# Fitting a minibinder to an Aminobacterium DNA-binding protein

The surface covered by this binder combined a short helix, neighboring strands and an exposed loop, with hydrophobic side chains lying among charged ones. It belonged to a DNA-binding protein from Aminobacterium, possibly a single domain of it. All structures and outcomes here were computed by a model, and none was tested in the lab.

Target sequence: MVENLVKISGKLHFVEGESFQESRVGKYLVFSVKQETPWEDGSIRRDFLLMRAFDPAIQRWVLARQEDTPVRIEGKLRSSSGSGKMYISVETIEEVKEN

Starting binder, 79 residues: NEAVARELVPITERNIRIAERSRHPKVRRFLPGLRKNLRSAQAIAAGTATKDTPEEQEIMLLFIAKFNGQFEQQAEANQ

Predicted complex (target, then binder):
């Protein structure tokens, strides 16, 4: 068994052309998670992590949310066979809420 | 699904016309997605999207509606 587990949090970001695409293993929804972290000089580093959701329940959940919804994601890091670009294959997603 | 798709076709067509007439790059960037979405909505409305399950069609229609809303928001901002 190869170890491959990603746990991240951030805010939902819907890019232009948020798209529903076809692969050999099924259809998937593309979106990203924005992570904002401070640099030591006080400025903000922004990272936009690419996500693919193959599970219809996750797809529906994501599409029902608004931009900047805070989320926690678990999944696996994958690369696209064509381009080699990295993405996270989403296995679980939940909204992060304050008590 | 067919009825929802029929409602989305004219909305998507209108948004394509708005984007085609606009000079703003942020508005025009939506055109490829809008055109792809129009073809998908038309296929579902006509009952010719037979490779997709009803659930897959439903999710596509949710996506199309969300994409139209994002476009309309951007187009309003760039009047």

The binder faced the target mainly with its third helix, helped by its second. Each variant was compared with its parent, the best design up to that point. Mutated positions always belong to the binder, and the residues they touch belong to the target.

## R to L at position 29, M to Q at 60, L to F at 62

Binder R29 grazed target E16, M60 rested on F20, and L62 brushed R60 and L63. Computed binding went down. Q60 still met target F20, and F62 reached L63 and A64. A polar amide may have suited the F20 ring less than methionine did.

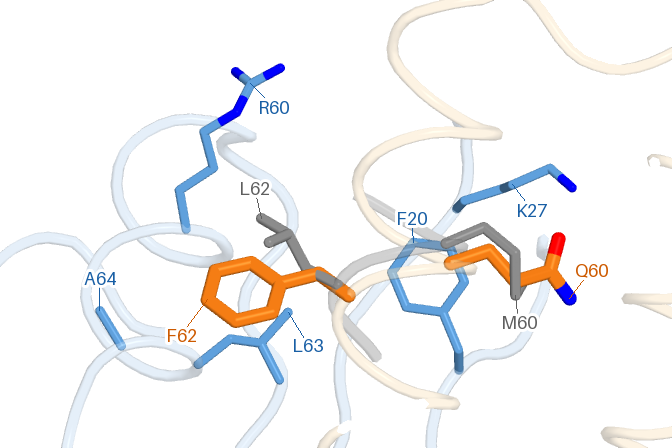
L to F at 62 and M to Q at 60 near target F20, L63 and A64, with old side chains gray, new ones orange and target residues blue. In every panel, a dashed line is a polar contact in that particular model; the discussion ignores those that don't recur across predictions.

## R to Y at position 29, F to L at 30, E to L at 56

Binder F30 lay against target E16, R29 skimmed it, and E56 had no steady partner. This variant was inferior by the score. Y29 took over contact with E16 as L30 withdrew, and L56 met target K27. Losing a positive charge near the acidic loop may have mattered.

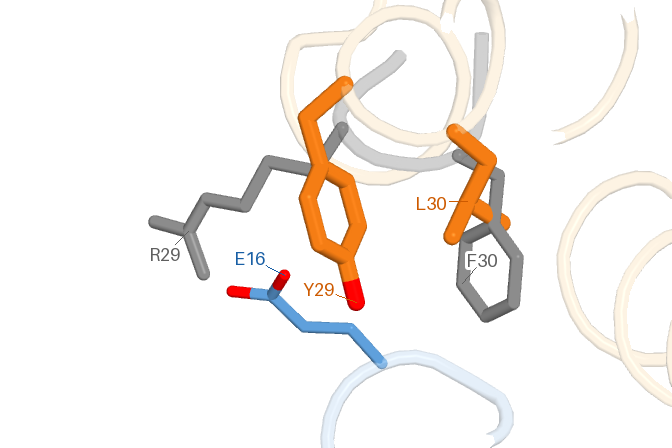
R to Y at 29 and F to L at 30 beside target E16.

## E to M at position 55, F to G at 63

Binder E55 formed a salt bridge with target R60, while F63 covered S19 and L63. The pair was predicted to be harmful. M55 touched R60 without the charge pairing, and binder M60 lost target F20, though K36 gained a salt bridge to E18. Glycine probably left a hollow and loosened the helix.

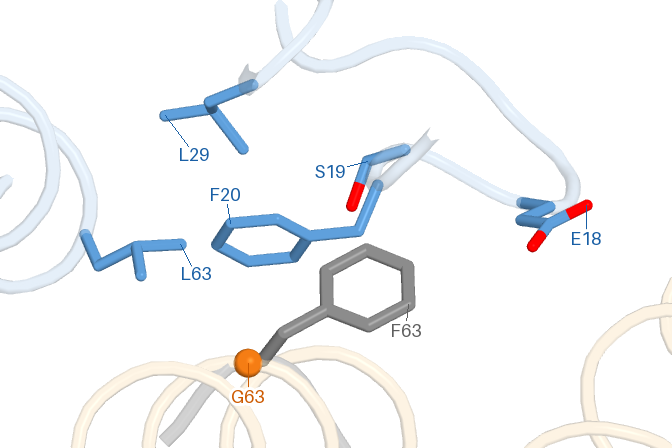
F to G at 63 facing target S19, F20, L29 and L63.

## K to L at position 36, K to L at 66

Binder K36 only brushed target F20, whereas K66 lay across F14 and L63 and hydrogen-bonded to the R65 backbone. By the model, the variant was far less likely to bind. No reliable pose emerged. Leucine cannot supply lysine's hydrogen bond, which plausibly contributed.

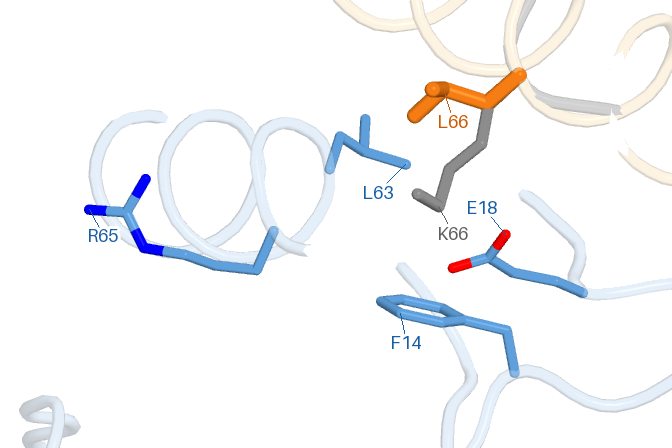
K to L at 66, laid onto the parent's pose near target F14, L63 and R65.

## F to A at position 30, E to Q at 58

Binder F30 leaned on target E16, and E58 paired with R60. These mutations were predicted to be harmless, and the parent stayed. A30 lost its contact, while Q58 hydrogen-bonded to R60. Apparently this design could spare the ring, and a neutral polar partner sufficed at 58.

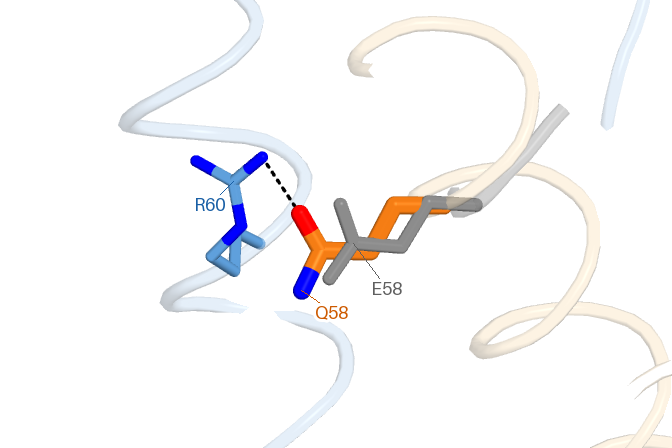
E to Q at 58 beside target R60.

## K to R at position 26, E to W at 55, E to W at 58

Binder K26 grazed target E16, and both glutamates made salt bridges to R60. Computed binding fell sharply, and the model could not place the binder with confidence. Two bulky rings probably served the arginine poorly compared with two acids.

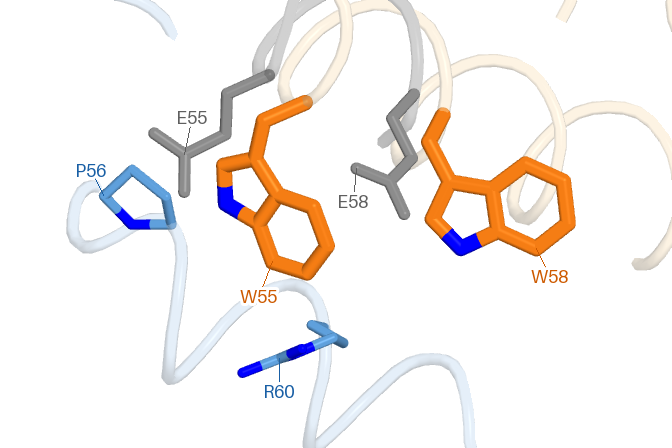
E to W at 55 and 58 near target P56 and R60.

## E to F at position 55, K to L at 66

Binder E55 paired with target R60, while K66 touched F14, L63 and the R65 backbone. The result was far inferior by the score, with no dependable arrangement. Polar links at both ends of the third helix's contact patch had been removed, and either loss could have been responsible.

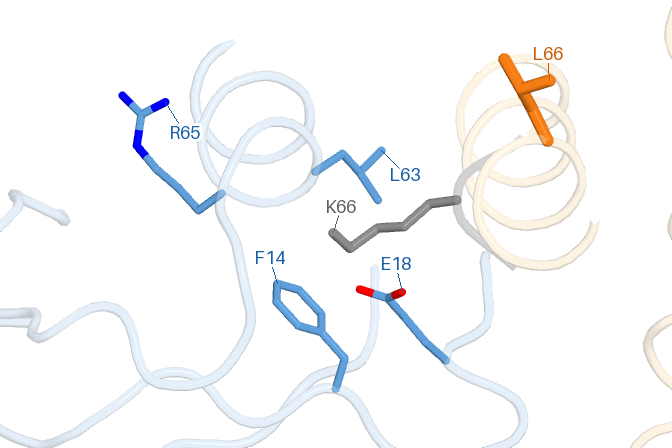
K to L at 66, overlaid on the parent's pose by target F14, L63 and R65.

## N to F at position 15, L to I at 62

Binder N15 had no lasting target contact, and L62 lightly touched R60 and L63. Computed binding went up, making this the new parent. I62 settled against target L63, and binder K66 added a hydrogen bond to that residue's backbone. Branched isoleucine may have fitted more snugly, though an indirect effect of F15, still outside the interface, could not be excluded.

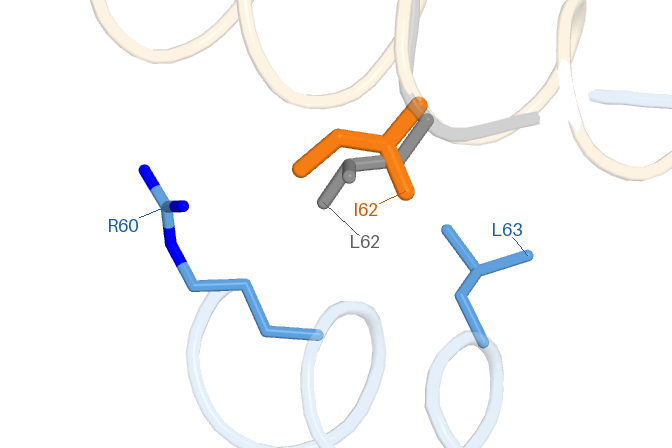
L to I at 62 beside target R60 and L63.

## G to Q at position 33, E to D at 56, Q to L at 70

Binder G33 lacked a steady contact, E56 now rested on target K27, and Q70 grazed F14. The model judged this variant far more likely to bind, and it became the parent. Q33 lay against target E18 and hydrogen-bonded to the backbone of S19 and F20. L70 met F14, while D56 drew back from K27. The new backbone bonds and hydrophobic contact were plausible causes, though neither was tested alone.

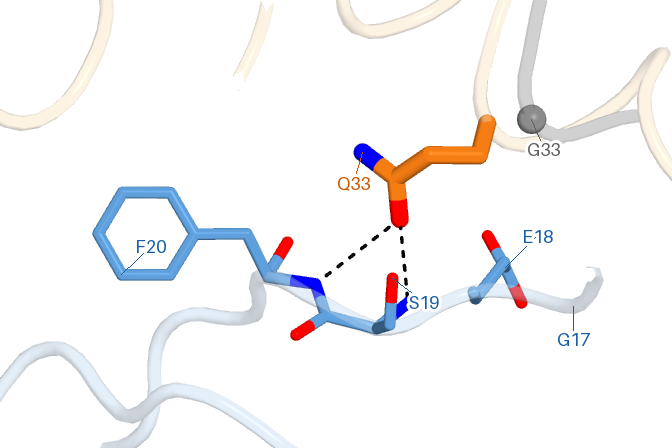
G to Q at 33 facing target G17, E18, S19 and F20.

## F to A at position 30, E to Q at 55

In the new parent, binder F30 still touched target E16, but E55 only skimmed P56 and R60. The mutations were predicted to be very harmful. A30 lost contact, Q55 hydrogen-bonded to target Q59, and binder Q33, F67 and L70 slipped off E18, E16 and F14, respectively. Alanine at 30 had been tolerated in an earlier background, so suspicion leaned toward the lost charge at 55.

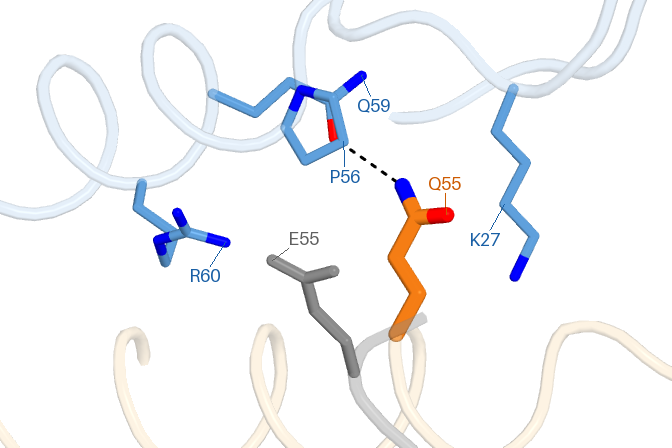
E to Q at 55 near target P56, Q59 and R60.

## E to A at position 7, S to A at 40, E to Q at 55

Binder E7 and S40 had no steady partners, and E55 brushed target P56 and R60. Computed binding dropped steeply. Neither alanine engaged the target. Q55 met P56, but binder P32 and Q33 lost E18, and F63 lost L29. The local contacts did not explain this, although E55 may have attracted R60 from a distance.

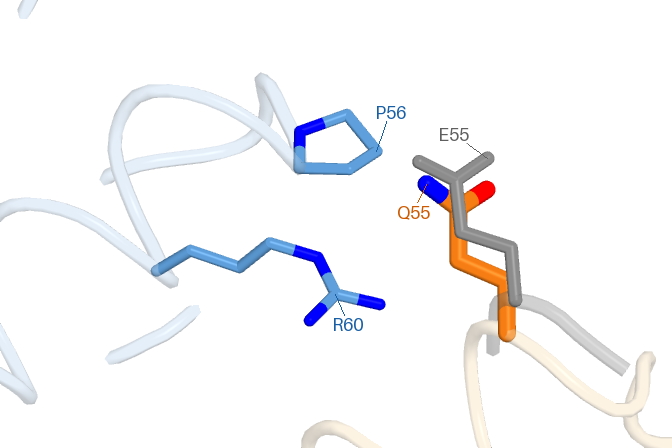
E to Q at 55 beside target P56 and R60.

## Q to R at position 33, F to Y at 63

Binder Q33 held target E18 and the backbone of S19 and F20, while F63 nestled among S19, F20, L29 and L63. By the score, this variant was much inferior. R33 lost the backbone bonds, Y63 lost L29, and binder R29 and P32 released the loop, though D56 gained a salt bridge to K27. Arginine may have been too long, or tyrosine's hydroxyl unwelcome in a hydrophobic patch.

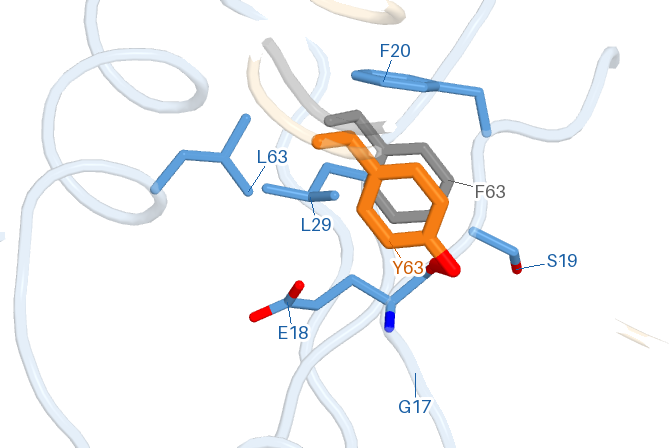
F to Y at 63 among target S19, F20, L29 and L63.

## F to A at position 30, E to Q at 55, Q to E at 74

Binder F30 touched target E16, E55 grazed P56 and R60, and Q74 had no regular contact. Binding became far less likely, by the model, and the pose was uncertain. The result again cast suspicion on glutamine at 55 without isolating it.

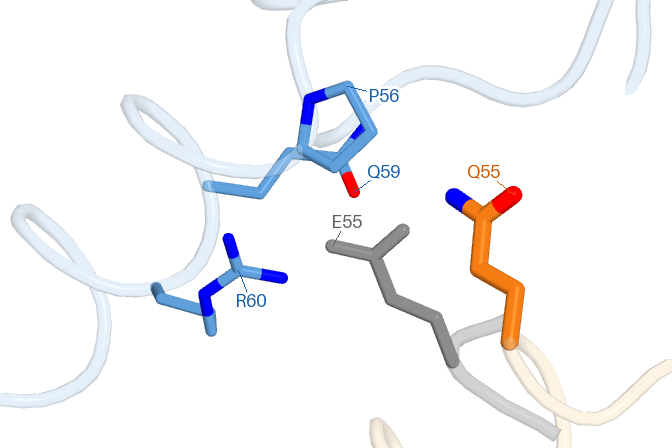
E to Q at 55 near target P56, Q59 and R60.

## F to L at position 30, Q to M at 33

Binder F30 leaned on target E16, and Q33 gripped E18 and the backbone beyond it. Computed binding declined. L30 only skimmed E16, M33 touched S19 without hydrogen bonds, and contacts shifted along the loop, with binder L70 losing target F14. Methionine resembles glutamine in size, suggesting that the amide mattered.

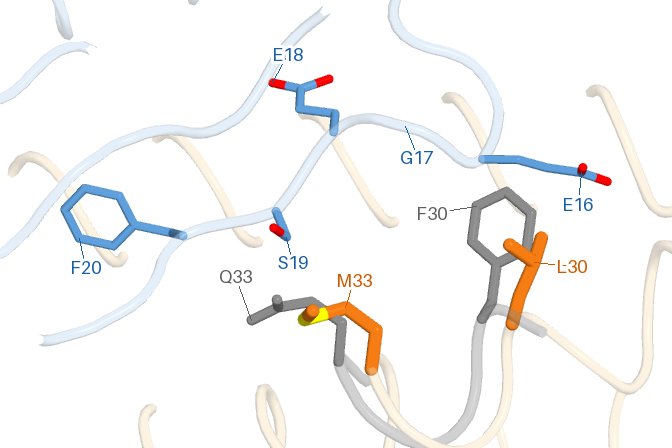
Q to M at 33 and F to L at 30 along target E16 to F20.

## F to V at position 67, L to W at 70

Binder F67 rested on target E16, and L70 on F14. These changes were predicted to do considerable harm. W70 kept F14, but V67 had no steady contact, and binder R29 lost its salt bridge to E16. Valine may have been too short to support the loop, or tryptophan too bulky.

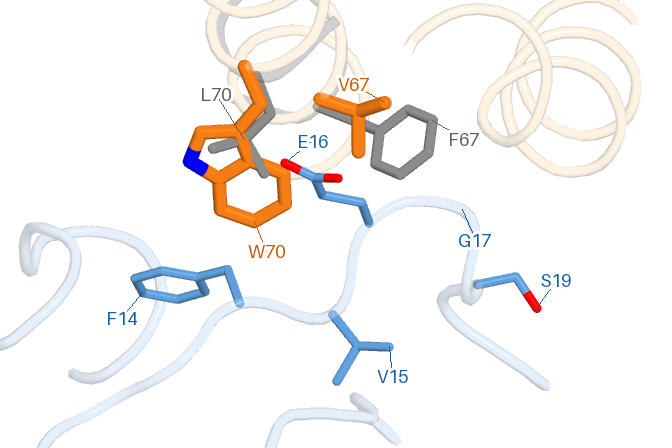
L to W at 70 and F to V at 67 by target F14, V15 and E16.

## P to N at position 32, K to N at 66, F to Y at 67

Binder P32 touched target E18, and F67 touched E16. K66 spanned F14 and L63, bonding to the backbone of L63 and R65. Computed binding plunged, leaving no trustworthy pose. Asparagine probably lacked lysine's reach, though the other mutations could also have hurt.

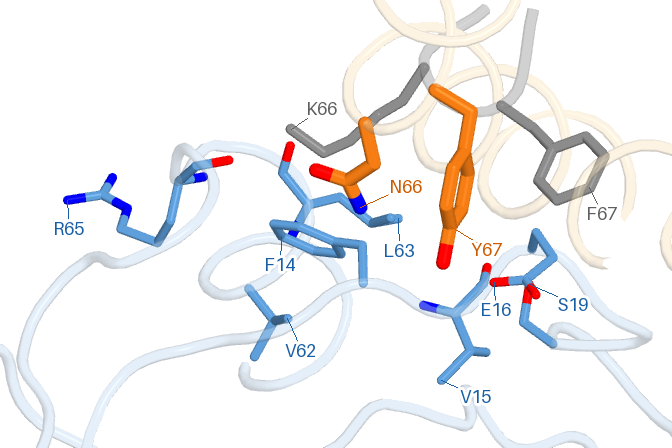
K to N at 66 and F to Y at 67, laid onto the parent's pose near target F14, E16, L63 and R65.

## Q to R at position 33, F to Y at 63, K to R at 66

Binder Q33 and K66 both bonded to target backbone, and F63 sat among F20, L29 and L63. The variant was far inferior by the score, without a convincing placement. The first two mutations had already fared badly together, so arginine at 66 could not be blamed separately.

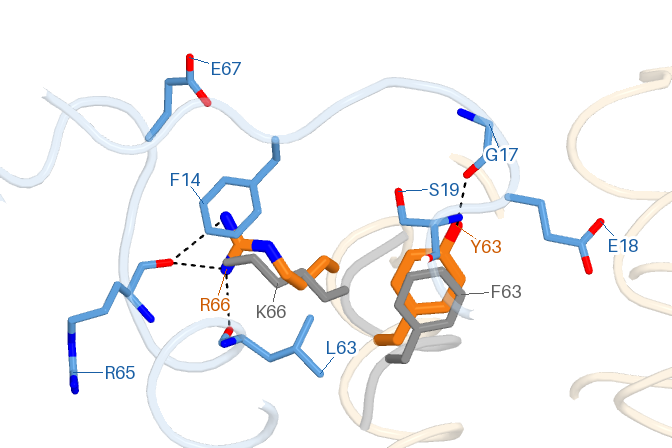
F to Y at 63 and K to R at 66 near target F14, S19, L63 and R65.

## What this target wants from a binder

The best design carried N to F at position 15, G to Q at 33, E to D at 56, L to I at 62 and Q to L at 70. It had a confidently modelled interface and was predicted to bind far better than the start.

Final binder: NEAVARELVPITERFIRIAERSRHPKVRRFLPQLRKNLRSAQAIAAGTATKDTPEDQEIMLIFIAKFNGLFEQQAEANQ

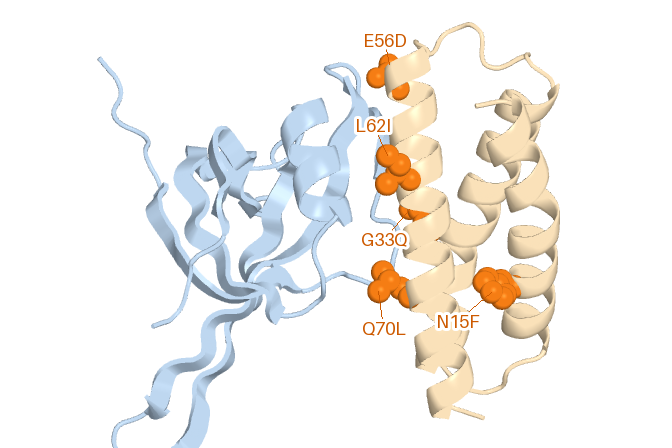
The final complex, with the target pale blue, the binder pale orange and side chains that differ from the start as orange spheres.

The predictions favored a hydrophobic center, with binder I59, M60, I62 and F63 covering the patch around target F20, L29 and L63, and L70 meeting F14. Beside it, they favored side chains able to reach target backbone, particularly glutamine at 33 and lysine at 66.

At the edges, the preferred design paired charges: binder R29 with target E16, D52 with K27, and E58 with R60, although glutamine at 58 was tolerated once. Binder F30, P32 and F67 lined the acidic loop.

Every variant that replaced binder E55, F63 or K66 lost ground in the model, as did those that replaced Q33 once it was present. Because mutations always came in groups, these warnings remained inferences. The predictions argued for keeping those side chains, and against trading polar links for hydrophobic bulk.